# Gripping a Lysine-Rich Surface: A Minibinder Worked Through by Questions

How does a small protein hold a surface crowded with lysines? Each lysine carries a positive charge at the tip of a long, flexible, greasy stem. Aromatic rings sit close by, along with stretches of exposed backbone. A binder can offer acids to the charges, greasy side chains to the stems and rings, and hydrogen bonds to the backbone, but all of these must fit in one pose.

The target is a nuclear transport factor 2 family protein from Sphingobacterium, and the sequence shown may be one domain of it. The binder is a 90-residue minibinder. Every structure and every ranking here comes from a computational model that judges predicted interfaces; nothing has been measured in a laboratory.

Target sequence: MRTTLKTIAAALIMVTSLSSFASEKANPLKDVKSDMVIGSYVDAVTVGSIDLNKFLFADDFQYSNVNNNDRVGKKEYIKFLKANKGNKYDCKSSYEVLSQDGKVCVAKATMAFDNFTRVDYITLNQGKDGWKVSKVETTYP

Starting binder sequence: MPLDPDEPPYVIRLMIGGRLFEVLFRGGFVTVNFIDPDGGESHSFSYPYPDAAALVAAADDDDDEALDELIAIARAAVRRAVEEYRRERR

This is the structural model for those sequences.
């Protein structure tokens, strides 16, 4: 069988959100500080720890990769993290808080691999259900 | 019951051995797409899967067990595609 296809950006995501009225489980992140939420995000990405994923992200969360302009919503990003549960990245990771002003926090997470570096710029907002990640922009400097 | 072939596919993306596999559920098929390990050629393998509609609908409605099952089906499809790819590479 022959197939010739150019390498192409992530499949186009048509998000038809179904409203969920049930949030019955207690949010273990409700009362933790923003730095703990950042650490939980880095673990979700680099270690594949998915237990907190339903609580990490704001409902209007957007992920983007600035190198190819893909945009992905909360449901698709959580699905990706779950599909790759336990897939530990072979990288050295760290993060720093760039600013925190009232209910907005911006952090930079660095994932250094042998041959490249991934940097995630993470925006968090504090609402009534605690700090949640509302935006991640991935770059490869 | 098969998925509606006129709707966008349901997509699961897997990183296996450092390689990205895109697994698409559409109509009565599951399709595995990936890039040749040695450079830019894309490959596509499709397998009949006529009973995906209820499972996909449940996964879209936040049923974690349904999503786990789709992920398992996707992983099995990837294994099958990789084995076929290796046999075709002579």
């Amino acid at each position: 069988m022959r197939t010739t296809l150019k390498t192409i950006a992530a499949a186009l995501i048509m998000v038809t959100s179904l409203s969920s009225f049930a949030s019955e489980k207690a949010n273990p992140l409700k009362d933790v500080k923003s730095d703990m939420v950042i650490g939980s995000y880095v673990d979700a990405v680099t270690v594949g720890s998915i237990d907190l994923n339903k609580f990490l992200f704001a409902d209007d969360f957007q992920y983007s990769n600035v190198n190819n302009n893909d945009r992905v919503g909360k449901k698709e990003y959580i699905k990706f993290l779950k599909a790759n549960k336990g897939n530990k990245y072979d990288c050295k990771s760290s993060y720093e808080v760039l600013s925190q002003d009232g209910k907005v926090c911006v952090a930079k997470a660095t994932m250094a691999f042998d041959n490249f570096t991934r940097v995630d710029y993470i925006t968090l907002n504090q609402g009534k259900d605690g700090w949640k990640v509302s935006k991640v922009e991935t770059t490869y400097p | 019951m098969p998925l509606d072939p006129d709707e966008p596919p349901y997509v699961i993306r897997l990183m296996i051995g450092g390689r990205l596999f895109e697994v698409l559920f559409r109509g009565g098929f599951v399709t595995v797409n990936f890039i040749d390990p040695d450079g830019g050629e894309s490959h596509s393998f499709s397998y009949p899967y006529p009973d995906a509609a209820a499972l996909v609908a449940a996964a879209d409605d936040d049923d974690d067990e349904a999503l786990d099952e789709l992920i398992a089906i996707a992983r099995a499809a990837v294994r099958r595609a990789v084995e076929e790819y290796r046999r075709e590479r002579r």

In the starting model, the binder's first strand does much of the work. Y10 rests on the target's K79, M15 and R13 lie against F80, and L14 covers A83. The backbones of V11, R13 and M15 hydrogen-bond to the target. From the second helix, L67 and I71 cover lysine stems, D68 forms a salt bridge with K82, and the R75 side chain hydrogen-bonds to the backbone of A83. D62, in a loop, pairs with K75. This design is the first reference.

## L14I, D38N, E41I

What happens when one greasy residue replaces another on the first strand, while two loop residues also change? L14 sits against the target's A83. D38 and E41 have no steady contact with the target.

Result: the variant ranks level with the reference, which stays in place. The pose shifts, I14 now lightly touches A83 and N84, and N38 brushes N67 and N68. Leucine and isoleucine are similar in size and greasiness, which may be why so little changes.

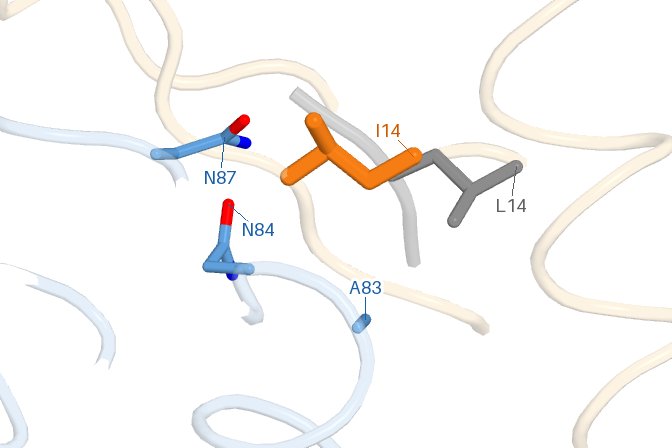
L14I, with the old side chain in gray, the new one in orange and the target's A83, N84 and N87 in blue. Only one of the repeated predictions is pictured each time, with dashes for its possible hydrogen bonds; only those that persist from model to model count as bonds in the text.

## I12F, L14I, D38N

Can the first strand take an aromatic ring at position 12? In the reference, I12 only grazes the target's A83, and L14 covers that same alanine. D38 remains a loop residue without a steady partner.

Result: this variant ranks worse, and the reference stands. The model no longer settles on a reliable pose, so there are no new contacts to read. Phenylalanine is bulkier than isoleucine and may lack room in this particular arrangement, though the three replacements are not separated.

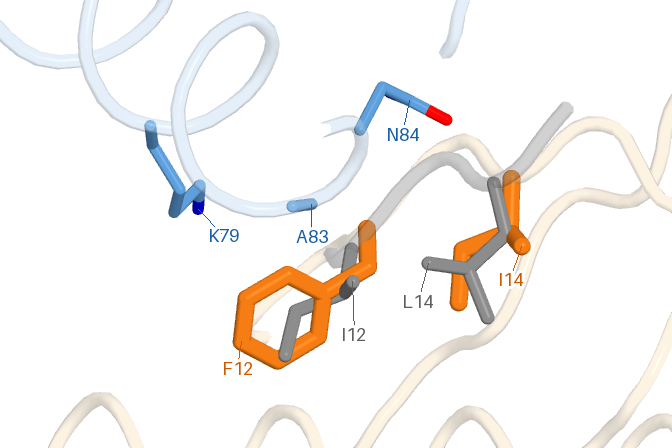
L14I and I12F laid onto the earlier design's pose, with the target's K79, A83 and N84.

## I35N, D64Q, D68W

How much does the second helix depend on its acids? D68 forms a salt bridge with the target's K82, and D64 lightly touches the same lysine. I35, on the third strand, has no steady target contact.

Result: the variant is predicted to bind more weakly and is set aside. Its modelled pose is not dependable. Tryptophan and glutamine carry no charge, so neither can replace an aspartate as a salt-bridge partner for K82. That is a plausible cause, but I35N may contribute too.

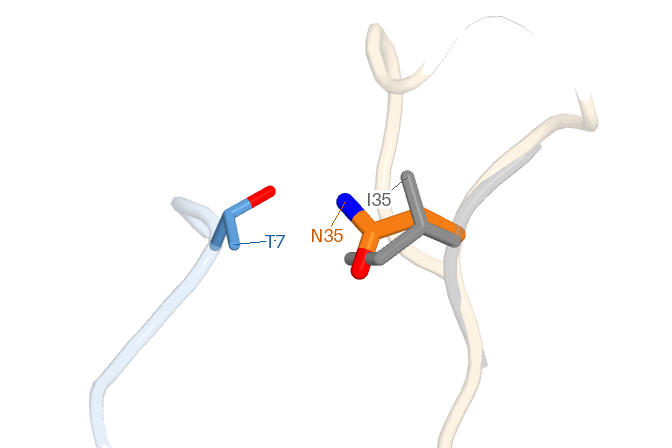
I35N laid onto the earlier design's pose, with the target's T7.

## L14I, G18D, S42T, A52T

L14I returns in new company. Does it fare differently beside G18D, S42T and A52T? L14 still covers the target's A83, while G18, S42 and A52 make no steady target contact.

Result: the variant ranks better and becomes the reference, carrying all four replacements. The pose shifts. I14 lightly touches A83, N84 and N87, and D18 reaches the edge of F116. T42 and T52 remain without target contacts. The new touches are too slight to explain the gain with confidence, and no single replacement can claim it.

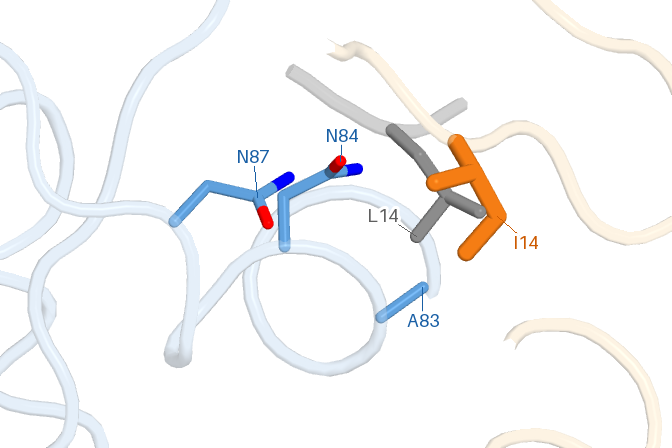
L14I, with the target's A83, N84 and N87.

## I12F, P48E

Position 12 is now tested again, in a changed background. I12 still only grazes the target's A83, and P48, on the fourth strand, touches nothing on the target. What do a phenylalanine and a glutamate do here?

Result: a large predicted gain, and both replacements are carried forward. F12 now lies against K79, while E48 has no target contact. The pose shifts: R13 gains a salt bridge with D70, and M15 moves from F80 to Y89 and F113. The D60 backbone bond to K75 and a salt bridge between D64 and K54 are lost. A broad aromatic ring can cover more of a lysine's greasy stem than isoleucine can, which probably helps, but P48E came along and its share is unknown.

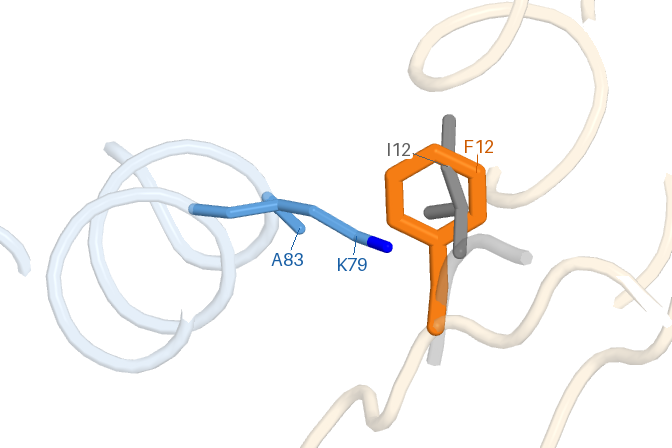
I12F, with the target's K79 and A83.

## Y10P, F12Y, R13G

What if three neighbors on the first strand change together? Y10 and F12 both rest on the target's K79. R13 pairs with D70, lies along F80 and hydrogen-bonds to N84 through its backbone.

Result: the variant ranks far worse, and the reference is kept. No trustworthy pose emerges. Glycine has no side chain with which to meet D70 or F80, a likely part of the loss. The other two replacements may matter as well.

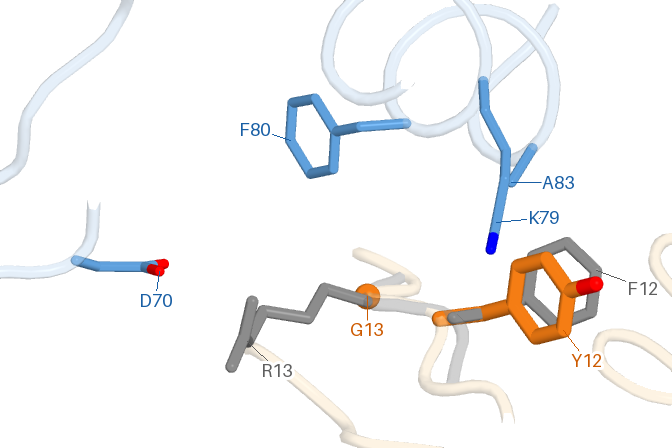
R13G and F12Y laid onto the earlier design's pose, with the target's D70, K79, F80 and A83.

## I16R, E41L

Would a long, charged side chain serve better at the end of the first strand? I16 makes only slight contact with the target's N87, and E41 has no steady contact.

Result: the pair is computed to be unfavorable and goes no further. R16 still makes only slight contact with N87, and L41 finds no partner. The contacts do not explain the drop. One possibility is that another positive charge sits poorly beside a lysine-rich surface.

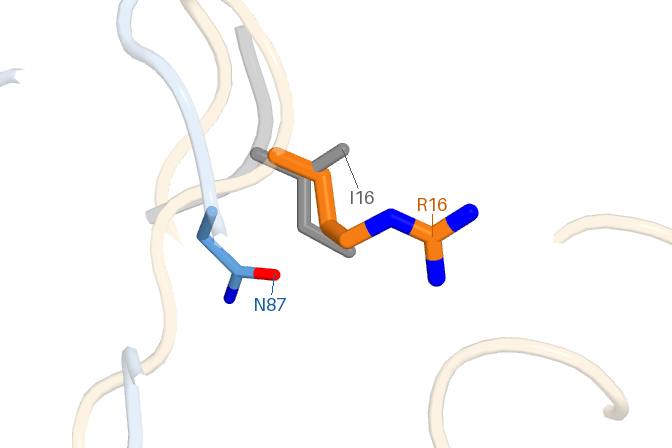
I16R, with the target's N87.

## V11E, M15S, I71W, R75I

This variant alters both the strand and the second helix. V11 hydrogen-bonds to the target's K79 through its backbone. M15 does the same to N84 and N87, and its side chain rests on Y89 and F113. I71 covers K82 and A83. The R75 side chain hydrogen-bonds to N87 and to the backbones of A83 and K85. Can the interface absorb all four replacements?

Result: the variant ranks far worse, and the reference is unchanged. The model finds no arrangement it trusts. Serine is too small and polar to cover two aromatic rings as methionine does, and isoleucine's side chain cannot hydrogen-bond as arginine's can. Which replacement costs most is unknown.

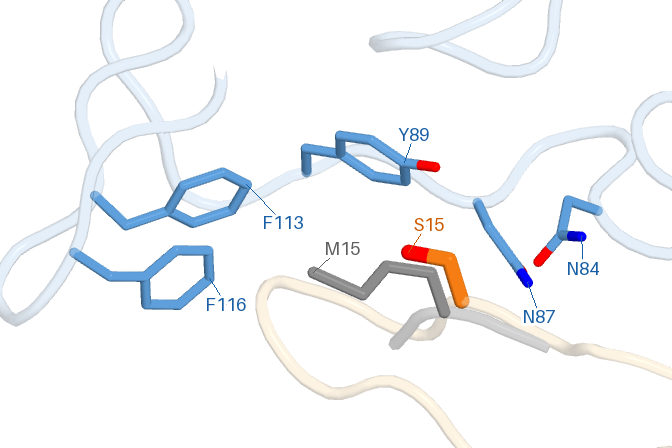
M15S laid onto the earlier design's pose, with the target's N84, N87, Y89, F113 and F116.

## V11N, D18Y

If V11 bonds to the target's K79 through its backbone, does its side chain matter? And can the loop aspartate D18, which lies against F113 and F116, give way to a tyrosine?

Result: a large predicted loss, so neither replacement is kept. The predicted pose is unreliable. An aromatic ring might seem a natural match for two phenylalanines, but tyrosine is much larger than aspartate and may not fit this loop. V11N shares the suspicion.

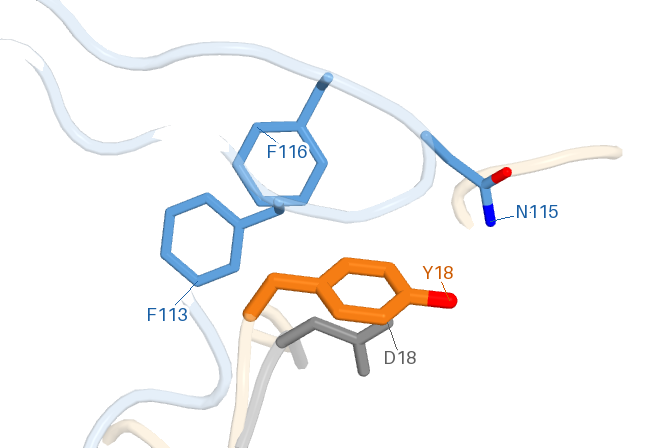
D18Y laid onto the earlier design's pose, with the target's F113, N115 and F116.

## G17A, D18H, D62K

Three loop positions change here. G17 forms a backbone-to-backbone hydrogen bond with the target's D90, D18 lies against F113 and F116, and D62 makes a salt bridge with K75. What follows when D62 turns into a lysine and its two loop companions change too?

Result: the variant ranks far worse and is dropped. There is no pose firm enough to interpret. K62 would bring a positive charge toward the positive K75, where attraction would probably become repulsion. G17A and D18H could also be at fault.

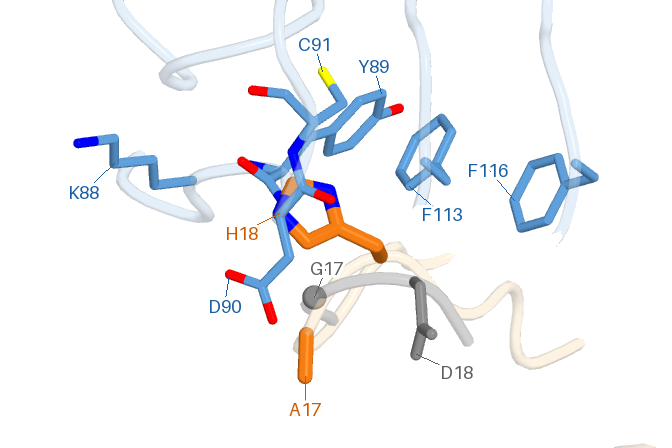
D18H and G17A laid onto the earlier design's pose, with the target's K88, Y89, D90, C91, F113 and F116.

## Y10E, D18E, P37R

Could an acid at position 10 attract the target's K79, where Y10 now rests? At the same time, D18, against F113 and F116, lengthens to glutamate, and the loop residue P37, which lies against F116, becomes arginine.

Result: predicted binding is much weaker, and the reference remains. The model cannot place this variant with any assurance. Tyrosine and proline offer greasy surface that charged side chains largely give up, a reasonable suspicion for both positions. D18E keeps the charge but adds length, and its effect is not isolated.

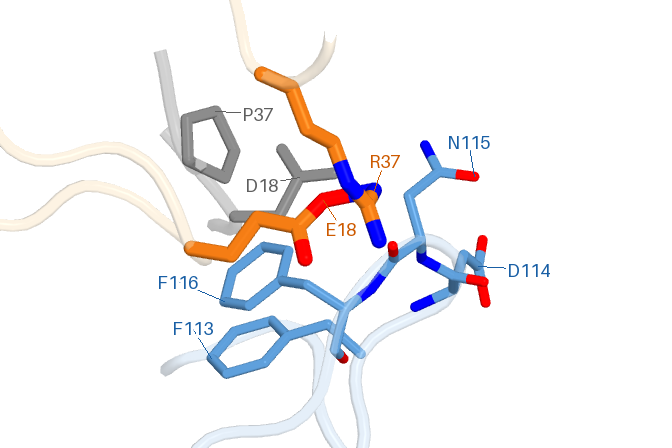
D18E and P37R laid onto the earlier design's pose, with the target's F113, D114, N115 and F116.

## Y10E, D60S, D62S

Y10E appears again, this time with two aspartates replaced. D60 lightly touches the target's K75, and D62 forms a salt bridge with it. Can a new acid near K79 make up for two lost near K75?

Result: it does not in this model. The variant ranks far worse, the reference holds, and the pose is again uncertain. Serine has no charge to offer K75, so losing the D62 salt bridge is a likely contributor. Y10E also gives up an aromatic ring.

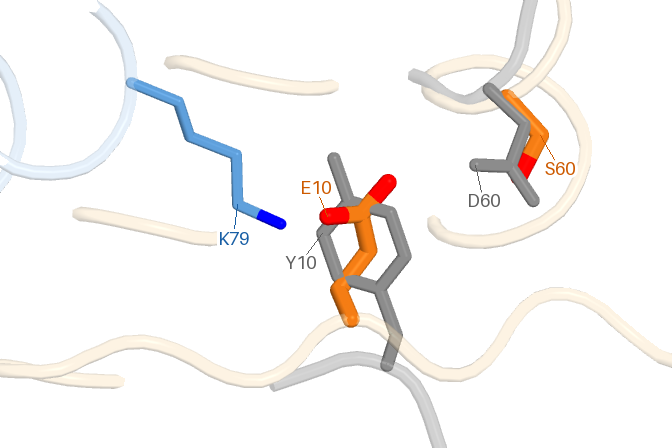
Y10E and D60S laid onto the earlier design's pose, with the target's K79.

## I14Y, D18G

How large a side chain can position 14 take? I14 lightly touches the target's A83, N84 and N87. Alongside it, D18 returns to the glycine of the starting design, removing the side chain that lies against F113 and F116.

Result: the variant is computed to be strongly unfavorable and is not adopted. No confident placement results. Tyrosine is much bulkier than isoleucine and may crowd this part of the strand, while glycine gives up the D18 side-chain contact. The two effects cannot be separated.

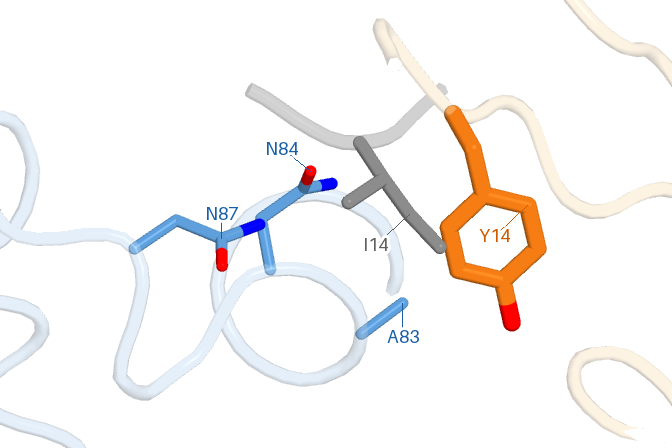
I14Y, with the target's A83, N84 and N87.

## P37R, D68E

Are aspartate and glutamate interchangeable when the partner is a lysine? D68 forms a salt bridge with the target's K82. P37, which changes in the same variant, rests on F116.

Result: the variant ranks worse, and the reference stays. E68 now only skims K82, and R37 has no steady target contact. Glutamate keeps the negative charge but is longer, so it may not meet K82 as well from this helix. Both positions lose contact, so both may contribute.

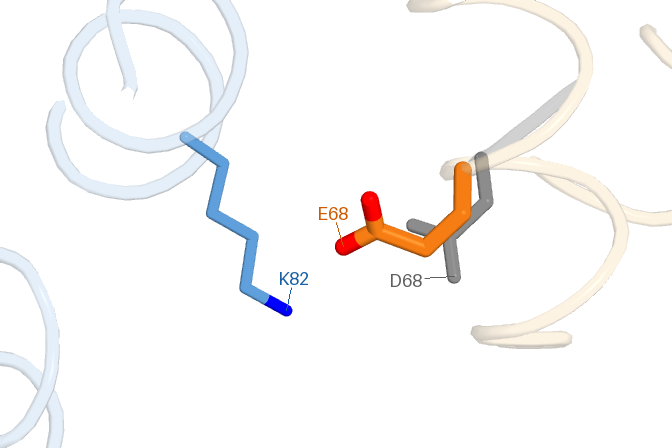
D68E, with the target's K82.

## R13K, R75K

Is any positive side chain good enough where the binder uses arginine? R13 pairs with the target's D70, lies on F80 and bonds to N84 through its backbone. The R75 side chain hydrogen-bonds to N87 and to the backbones of A83 and K85.

Result: the pair is predicted to bind more weakly and is not kept. K13 retains F80 and the backbone bond to N84 but loses D70. K75 keeps only the bond to the backbone of K85. Elsewhere, L67 gains contact with K82. Arginine's larger charged group can form more hydrogen bonds than lysine's single amine, which fits the lost contacts.

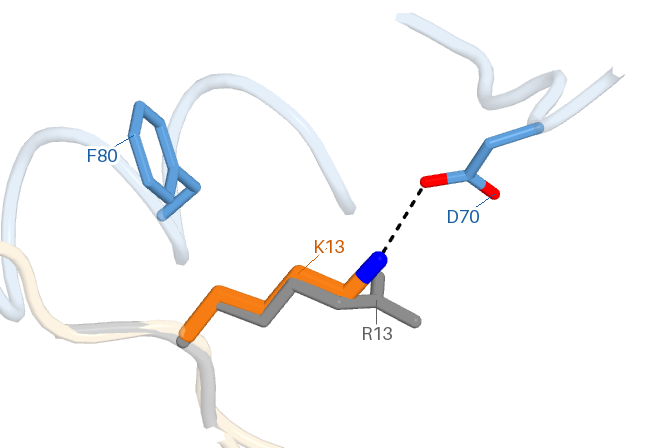
R13K, with the target's D70 and F80.

## D38N, G40D, H43D

Can residues away from the interface change the ranking? D38 and G40 lie in a loop and H43 on the fourth strand, and none has a steady target contact.

Result: the variant ranks better and becomes the reference, with all three replacements carried forward. The new residues still make no steady target contact, so the contacts do not explain the gain. Together the replacements add negative charge, which might favor a lysine-rich target from a distance, but that is only a tentative reading.

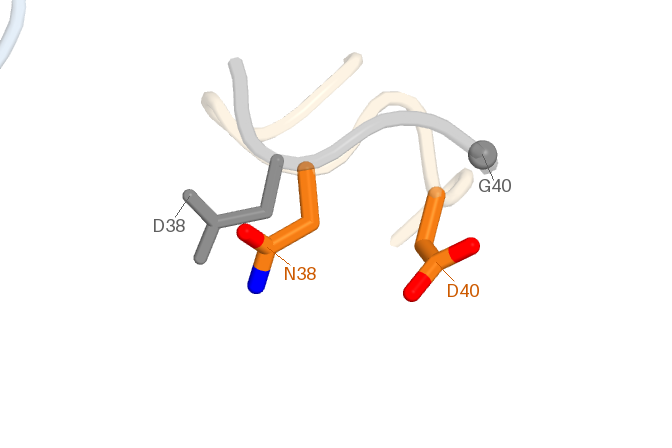
D38N and G40D, with no target residue close enough to be drawn.

## F29E, D60A, I71L

What happens when a modest greasy swap on the helix comes with two changes away from steady contacts? I71 covers the target's K82 and A83. F29, on the third strand, and D60, on the first helix, have no steady target contact.

Result: the variant ranks far worse and is rejected, with no pose the model can support. I71L preserves greasiness, so lost greasiness there is an unlikely cause. F29E puts a charge where an aromatic ring was and may disturb the binder itself, but nothing here isolates it.

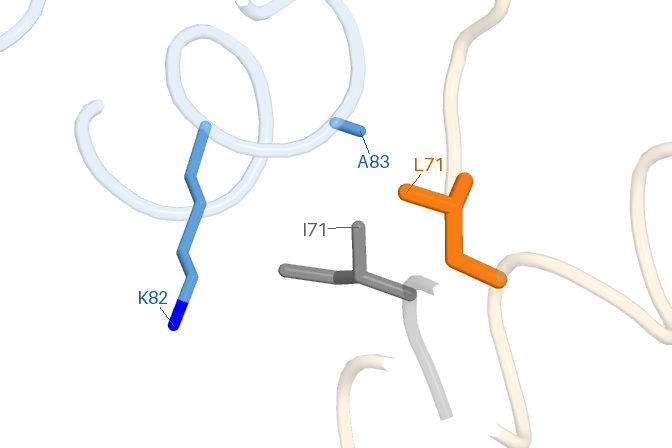
I71L, with the target's K82 and A83.

## R13K, D60E, I71T, R75V

R13K returns with three other replacements. R13 pairs with the target's D70 and lies on F80, I71 covers K82 and A83, and the R75 side chain bonds to N87 and to the backbones of A83 and K85. D60 has no steady contact. Does the interface survive?

Result: a large predicted loss, and the reference is retained. The pose is not reliable. Valine's side chain cannot hydrogen-bond, so R75V probably surrenders the contacts made by arginine. Threonine is also less greasy than isoleucine, and the shares remain unknown.

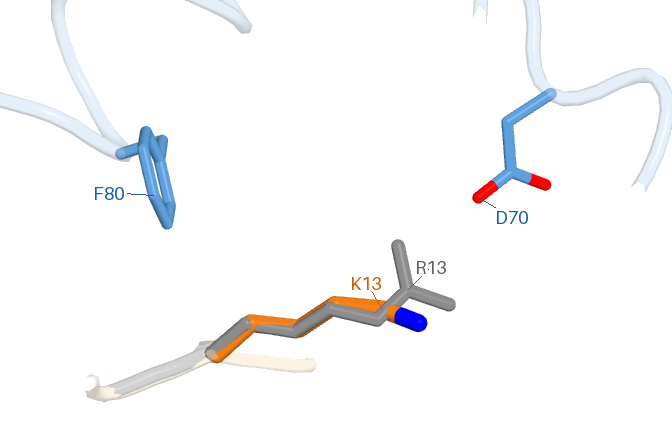
R13K laid onto the earlier design's pose, with the target's D70 and F80.

## The final design

The best design is the reference set by D38N, G40D and H43D, which also carries I12F, L14I, G18D, S42T, P48E and A52T. It ranks far better than the starting design, and its interface is predicted with confidence.

Final binder sequence: MPLDPDEPPYVFRIMIGDRLFEVLFRGGFVTVNFIDPNGDETDSFSYEYPDTAALVAAADDDDDEALDELIAIARAAVRRAVEEYRRERR

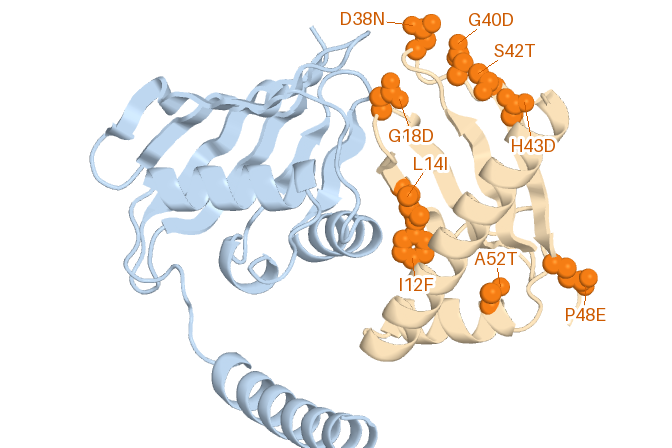
The whole final complex, with the target in pale blue, the binder in pale orange and the side chains that differ from the start as orange spheres.

## What this target wants from a binder

The predictions favor a first strand that combines greasy cover with backbone bonding. Y10 and F12 rest on the target's K79, and aromatic side chains seem to suit both places. Still, I12F ranks worse in one background and belongs to a large gain in another, so its value depends on context. M15 covers Y89 and F113, a job for a long greasy side chain. Position 14 accepts leucine or isoleucine, while tyrosine appears only in a failed pair.

Arginine is favored at positions 13 and 75, where it meets D70 and F80, and N87 with nearby backbone, respectively. Lysine at both together ranks worse. Aspartate is the better-supported choice at 62 and 68, facing K75 and K82; even glutamate at 68 loses contact, though P37R accompanies it. I71 covers K82 and A83, and every variant that changes it fails, always in company.

In the loops, the models favor keeping G17 near D90, D18 near F113 and P37 near F116. All four other residues tried at position 18 after aspartate arrived rank far worse, but never alone. The predictions advise against placing positive charge opposite the lysines, trading greasy cover for small polar groups, or changing several contact residues at once. Finally, residues without target contacts can accompany a gain, as D38N, G40D and H43D do, for reasons the contacts leave open.